Researcher: The binder covers a surface of an acyl-CoA N-acyltransferase where strands and loops meet, bordered by acidic side chains.

The target is: MEVRTERCFIRPFKERDIDDFMVYRNDMDWMKYQGFKGLSKEEYRKELLPDHSLQDGRQLAIVSNKTDAVIGDIFLKQEEDSVFWIGYTIHPSSARQGYAYEAVLGVIEALKSKGATCVKAGVESENAASIQLLKKLDFHYIGFEEDEEVFMLSL

The starting design, a 66-residue minibinder, is: MTNEERLERLMERFKITPKQARRHFRRFKKEQKRKGNAGLSEEEYMERFLDMLENGRGTYLDMFVN

Modelled complex:
Amino acid sequence: MEVRTERCFIRPFKERDIDDFMVYRNDMDWMKYQGFKGLSKEEYRKELLPDHSLQDGRQLAIVSNKTDAVIGDIFLKQEEDSVFWIGYTIHPSSARQGYAYEAVLGVIEALKSKGATCVKAGVESENAASIQLLKKLDFHYIGFEEDEEVFMLSL
Amino acid sequence: MTNEERLERLMERFKITPKQARRHFRRFKKEQKRKGNAGLSEEEYMERFLDMLENGRGTYLDMFVN
């Protein structure tokens, strides 16, 4: 999957992306809510470079059109025929500049064009910034499940 | 190695808390049941979960927004 937005190119990871990715994924304070962090470069290569199916779940790089650097990533997993889970992380140096909104919206629109009818996201109750972003994207709260707040967007 | 020891090693490797690990495991079980794998023991579900993470699917742990 490749998605272009005004400022971003969302695509599969390449070998050259891993150093950029590691900078923020190994920042343990920034990554406190996430579970995929703190690995060696070789471990990240093994996890990120294989062409995993959407059913298995996969990461996509958010690449800046201006700098050609990785400024974040998106996780996608197909749950059912037309239902997807989405996760995202933005590099702290790029935070609060609308990149997460722009990139996630672009991916949602690409999923819709391919027949997706529902996108879900899980978020820690304490992560107010991400909750506000999901609301801005028109996600609606659907309940507290498995120790997380779950939001859903009908497409 | 026991499933408990495997889980502890994965939590250290991925730098996740027991709460986070339990959350992902419960989600994984729900998915397994939805796919028609209902009626397994807790140990059998845990074994499938650990096998997945040990075989290069650690990005599963990123099904969460930041």
């Amino acid at each position: 999957m490749e998605v272009r937005t005004e400022r971003c190119f969302i695509r599969p990871f390449k070998e050259r992306d891993i150093d950029d990715f590691m900078v923020y994924r190994n920042d343990m304070d920034w990554m406190k809510y996430q579970g995929f962090k703190g690995l060696s470069k070789e471990e990240y290569r093994k996890e990120l470079l294989p062409d995993h199916s959407l059913q298995d779940g996969r990461q996509l790089a958010i690449v800046s059109n201006k700098t050609d650097a990785v400024i974040g990533d998106i996780f996608l997993k197909q749950e059912e025929d037309s239902v997807f889970w989405i996760g995202y992380t933005i590099h702290p140096s790029s935070a609060r500049q609308g990149y997460a909104y722009e990139a996630v919206l672009g991916v949602i629109e690409a999923l819709k064009s391919k027949g997706a009818t529902c996108v879900k996201a899980g978020v820690e109750s304490e992560n107010a910034a991400s909750i506000q972003l999901l609301k801005k994207l028109d996600f609606h709260y659907i309940g507290f499940e498995e120790d997380e707040e779950v939001f859903m967007l009908s497409l | 190695m026991t499933n408990e020891e495997r889980l502890e090693r994965l939590m250290e490797r991925f730098k996740i808390t027991p709460k986070q690990a339990r959350r992902h495991f419960r989600r994984f079980k729900k998915e397994q049941k939805r796919k028609g794998n209902a009626g397994l023991s807790e140990e059998e579900y845990m074994e499938r979960f650990l096998d997945m993470l040990e075989n290069g699917r650690g990005t599963y742990l990123d099904m969460f927004v930041n």

Modeller: Every structure and binding outcome here is predicted by computer, not measured.

Researcher: The binder's Phe64, in its tail, lies against the target's Tyr33, Gly122, Val123, Glu124 and Glu148. What is your best estimate of how F64I affects binding?

Modeller: It preserves it, by this estimate. Isoleucine loses Tyr33 and Glu148 but keeps the backbone hydrogen bond to the target's Gln34, so the ring seems dispensable.

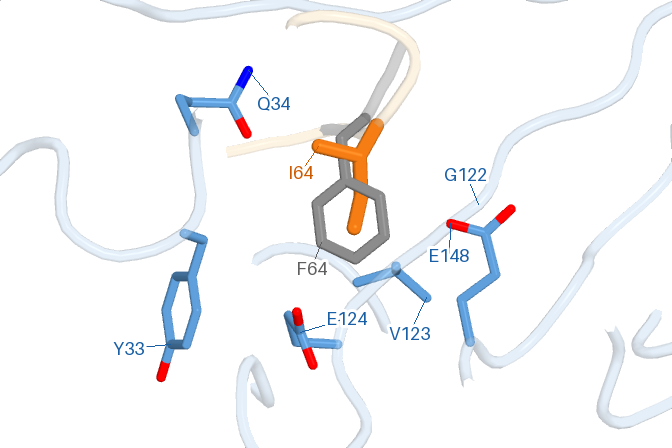
F64I near the target's Tyr33, Gln34 and Glu148, with the old side chain gray, the new one orange and target residues blue. Each close-up shows one of several predicted models, with close polar atoms joined by dashes; the text counts only contacts that most of the models share.

Researcher: The binder's Arg34, in helix 2, forms a salt bridge with the target's Glu79 and touches Glu80. Describe how R34L binds compared with the working design.

Modeller: It is predicted to bind about as well. Leucine only grazes Glu80, suggesting the salt bridge adds little.

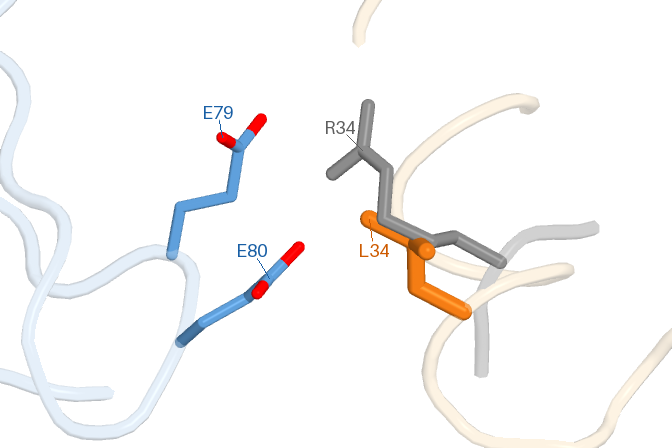
R34L with the target's Glu79 and Glu80.

Researcher: The binder's Leu61, in helix 4, rests on the target's Gly35. Does L61N show enhanced affinity?

Modeller: No, predicted affinity is diminished. No reliable bound arrangement emerges, so I can only suppose that a polar amide suits this spot less than a hydrophobic side chain.

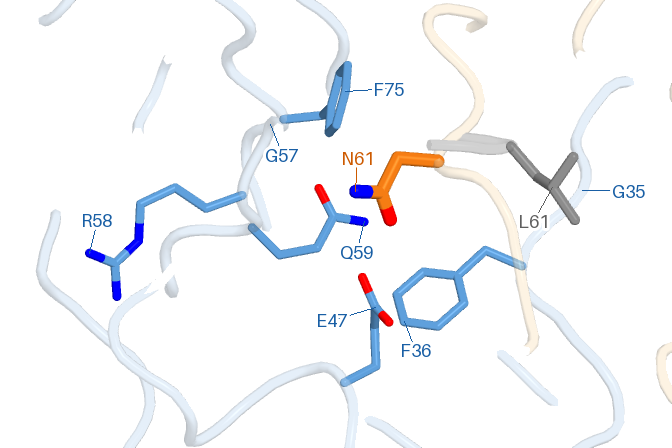
L61N with the target's Gly35, Phe36 and Phe75.

Researcher: The binder's Glu31, in helix 2, pairs with the target's Lys77. Say whether E31Y raises binding.

Modeller: It doesn't; it lowers predicted binding. The complex is too uncertain to read, but losing the charge opposite Lys77 is a plausible cause.

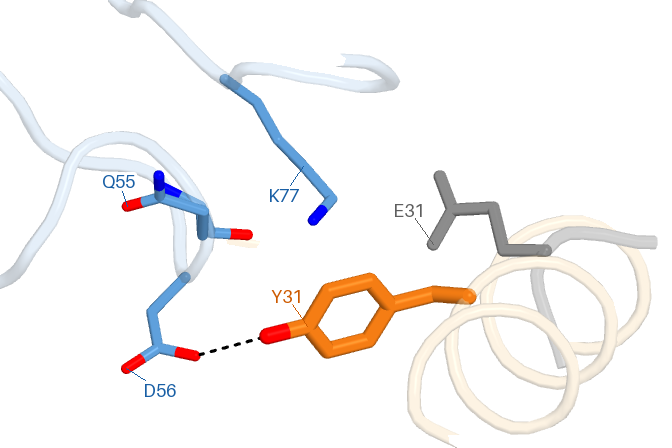
E31Y with the target's Asp56 and Lys77.

Researcher: The binder's Asp62, in helix 4, forms a salt bridge with the target's Arg25, hydrogen-bonds to Gln34 and Gln59, and sits near Asp73. Could D62S give a tighter hold?

Modeller: Yes, a far tighter predicted hold, and this becomes the working design. Serine hydrogen-bonds to Arg25 and Gln59, and through its backbone to Gln34. It probably keeps the useful polar contacts while relieving repulsion from Asp73.

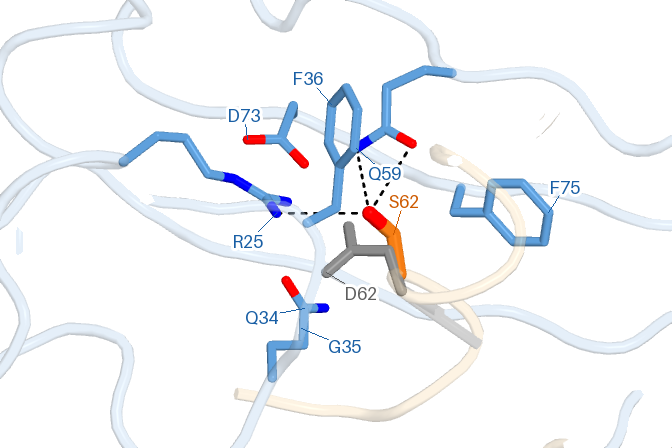
D62S with the target's Arg25, Gln34, Gln59 and Asp73.

Researcher: The binder's Arg13, in helix 1, makes salt bridges to the target's Glu43 and Glu47. Would you estimate that R13M strengthens, weakens or preserves binding?

Modeller: Weakens, by this estimate. Methionine merely brushes Glu43 and the neighbouring target loop. Removing a positive charge from an acidic area may be the cost.

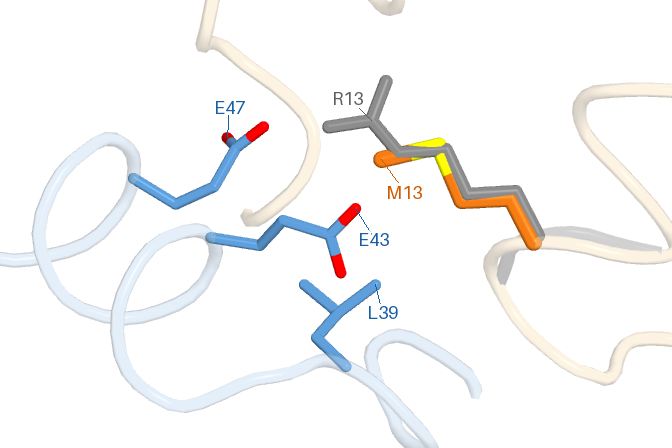
R13M with the target's Leu39, Glu43 and Glu47.

Researcher: In helix 2, the binder's Arg22 hardly reaches the target's Glu146, while the binder's Glu31 pairs with Lys77. How does a design with R22Y and E31A compare?

Modeller: It is expected to bind more weakly. Neither new residue holds a lasting target contact. Losing the Lys77 pairing would fit the E31Y result, though either mutation could be responsible.

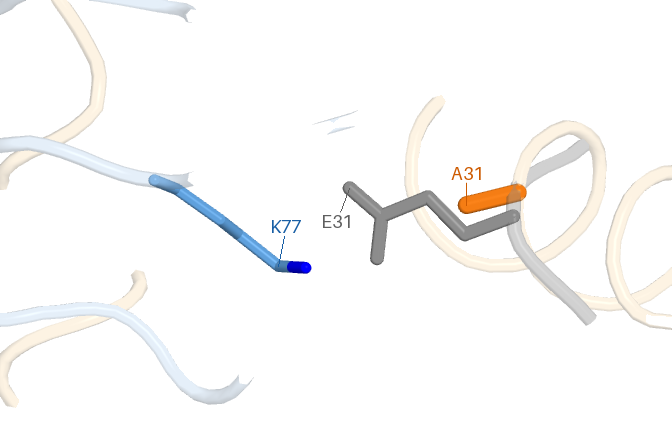
E31A with the target's Lys77.

Researcher: Does E31D, shortening the binder's partner for the target's Lys77, enhance affinity?

Modeller: No, predicted affinity is comparable. Aspartate keeps the salt bridge, though it lies near the target's similarly charged Glu79. Charge seems to matter more than length here.

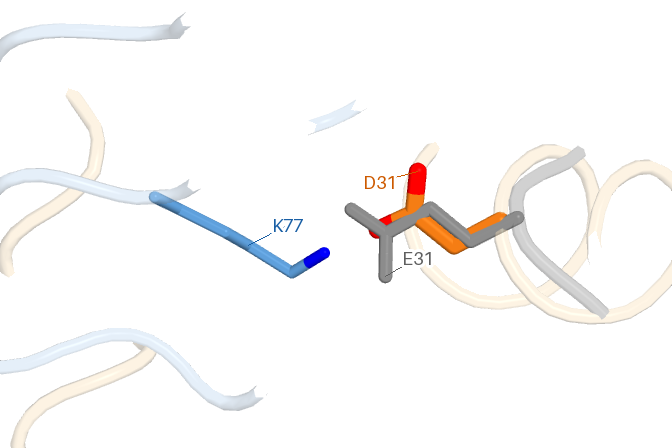
E31D with the target's Lys77.

Researcher: In helix 4, the binder's Arg57 makes a salt bridge to the target's Asp56 and a backbone hydrogen bond to Glu47, and the binder's Tyr60 leans on Lys77. Say whether R57H with Y60R raises binding.

Modeller: It doesn't; predicted binding falls sharply. Histidine touches the target's His52 and Asp56 without those bonds, and the new arginine meets Phe75 but puts positive charge beside Lys77. Lost attraction and added repulsion may both contribute; this design cannot separate them.

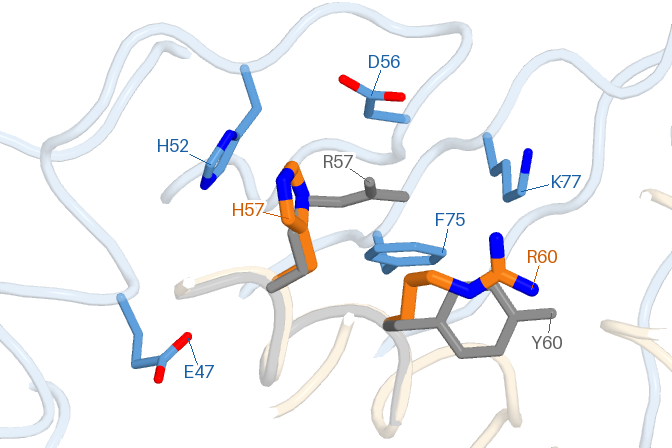
R57H and Y60R with the target's Glu47, His52, Asp56, Phe75 and Lys77.

Researcher: The binder's Phe64 now contacts the target's Gly122, Val123, Glu124 and Glu148. Could F64T tighten the hold?

Modeller: Yes, the modelled hold is tighter, and F64T joins the working design. Threonine keeps the backbone bond to the target's Gln34 and hydrogen-bonds to Glu148, while the binder's Arg27 gains a salt bridge to Glu145. A hydroxyl may suit this acidic edge better than phenylalanine or isoleucine, although isoleucine was assessed without D62S.

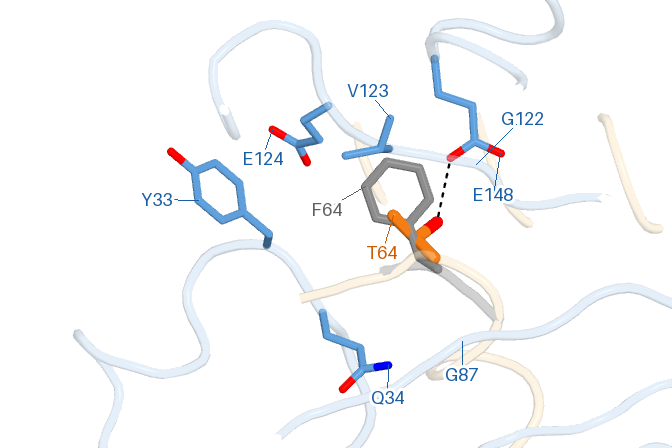
F64T with the target's Gln34, Glu124 and Glu148.

Researcher: The binder's Arg13 pairs with the target's Glu43 and Glu47, while the binder's Met52, in helix 3, has no consistent target contact. What is your estimate for R13K with M52F?

Modeller: Binding strengthens, by this estimate, and both mutations enter the working design. Lysine gives up the salt bridges and lies against the target's Leu39, while phenylalanine reaches Asp56. Neither can be credited alone. Those particular bridges appear dispensable, though lysine, unlike methionine, retains a positive charge.

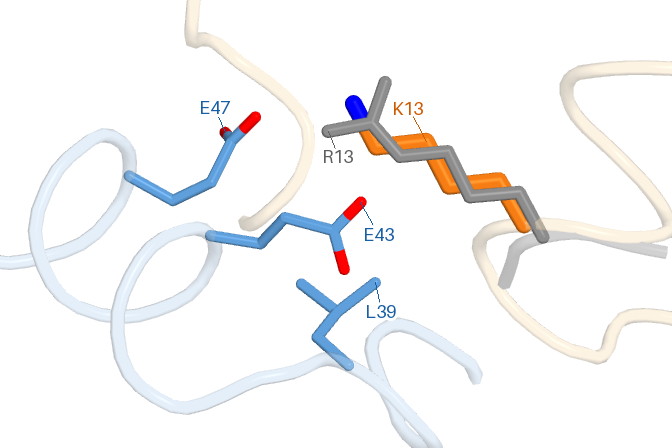
R13K with the target's Leu39, Glu43 and Glu47.

Researcher: The binder's Phe14, in helix 1, nestles against the target's Phe36, Leu39 and Glu47. Describe how F14Y compares.

Modeller: Its predicted binding is much the same. Tyrosine keeps that packing and adds a hydrogen bond to Glu47, but the backbone bond to the target's Lys37 disappears. The shared ring is probably what counts.

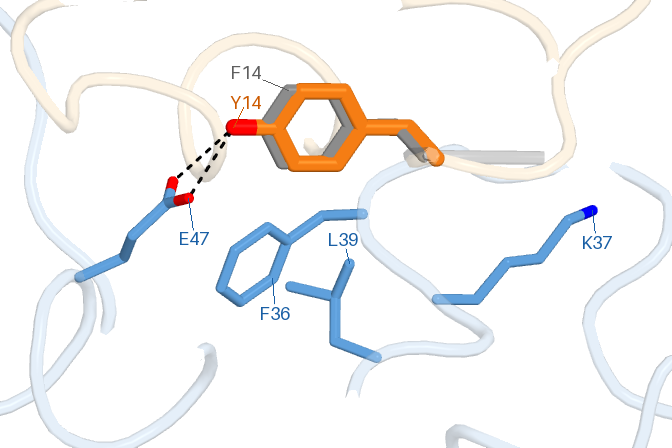
F14Y with the target's Phe36, Lys37, Leu39 and Glu47.

Researcher: The binder's C-terminal Asn66 hydrogen-bonds to the target's backbone at Trp30, Tyr33 and Tyr88, and touches Met31, Gln34 and Thr89. Does N66T enhance affinity?

Modeller: No, computed affinity is diminished. Threonine keeps the Tyr88 link and bonds to Gln34 and Thr89, but loses Trp30, Met31 and Tyr33. It may be too short to reach across to those loop residues.

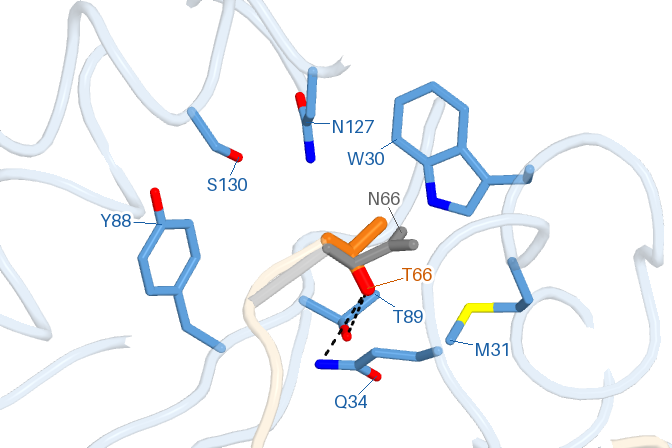
N66T with the target's Trp30, Met31, Gln34, Tyr88 and Thr89.

Researcher: The binder's Gln20, in helix 2, hydrogen-bonds to the backbone of the target's Lys32. Say whether Q20S raises binding.

Modeller: It doesn't; predicted binding is flat. Serine makes no persistent target contact, so that bond appears expendable.

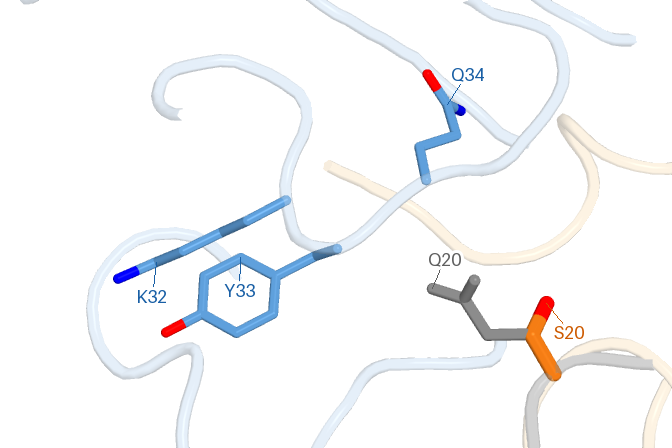
Q20S with the target's Lys32, Tyr33 and Gln34.

Researcher: Could Y60I, replacing the binder's ring against the target's Lys77, give a tighter hold?

Modeller: No, the predicted hold stays similar. Isoleucine touches both Lys77 and Phe75, so an uncharged side chain may serve without being aromatic.

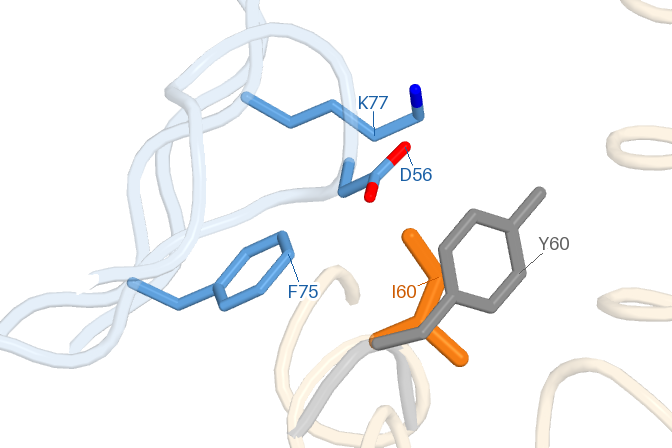
Y60I with the target's Phe75 and Lys77.

Researcher: The binder's Asn66 links the target's Trp30 and Tyr33 with Tyr88, and its backbone bonds to Asn127 and Ser130. What is your estimate for N66H?

Modeller: It weakens binding, by this estimate. Histidine keeps Trp30, Tyr88 and Asn127 but loses the bonds to Tyr33 and Ser130. Taken with threonine, this suggests that asparagine's size and bonding geometry fit more closely than either replacement.

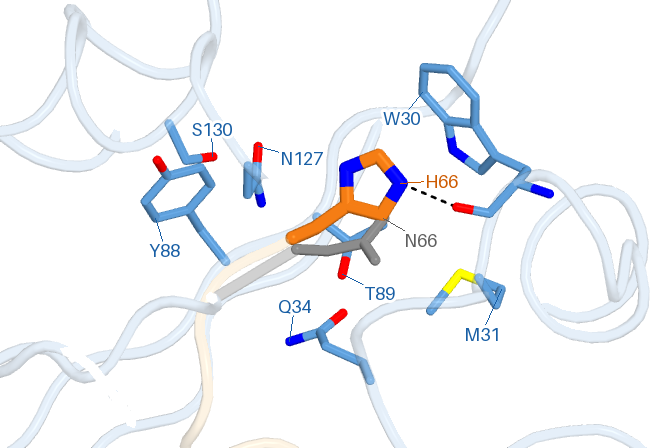
N66H with the target's Trp30, Tyr88, Asn127 and Ser130.

Researcher: Which design is best overall?

Modeller: The one carrying R13K, M52F, D62S and F64T. It is predicted to bind far better than the start, with a confidently modelled interface.

Its sequence is: MTNEERLERLMEKFKITPKQARRHFRRFKKEQKRKGNAGLSEEEYMERFLDFLENGRGTYLSMTVN

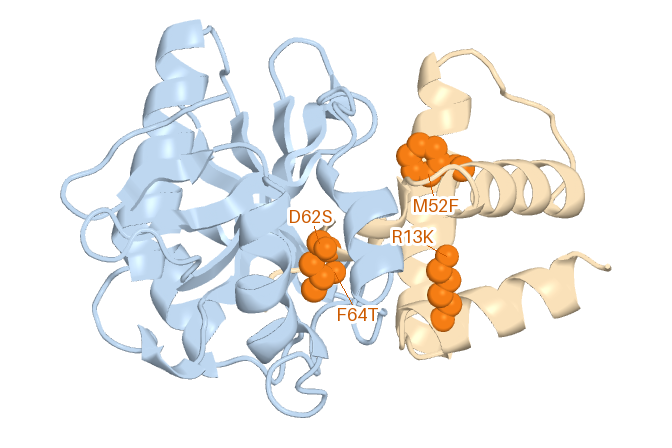
The final complex, with the target pale blue, the binder pale orange and side chains that differ from the start as orange spheres.

Researcher: What does this target want from a binder?

Modeller: The predictions favor an interface built on the binder's helix 4 and tail. They favor leucine at 61, a small neutral hydrogen-bonding side chain at 62, threonine at 64 beside the target's Glu148, and asparagine at 66. The backbones of the binder's Val65 and Asn66 bond to those of the target's Gly122 and Tyr88.

Around that core, they favor an acid at binder position 31 facing the target's Lys77, and probably a positive charge at 13, with lysine supported only alongside phenylalanine at 52. Either aromatic ring serves at 14, and positions 20, 34 and 60 tolerate some change.

They argue against an acid beside the target's Asp73, asparagine at binder position 61, methionine at 13, threonine or histidine at 66, and removing the acid at 31. They weigh heavily against combining histidine at 57 with arginine at 60, which drops the salt bridge to the target's Asp56 and sets a like charge against its Lys77.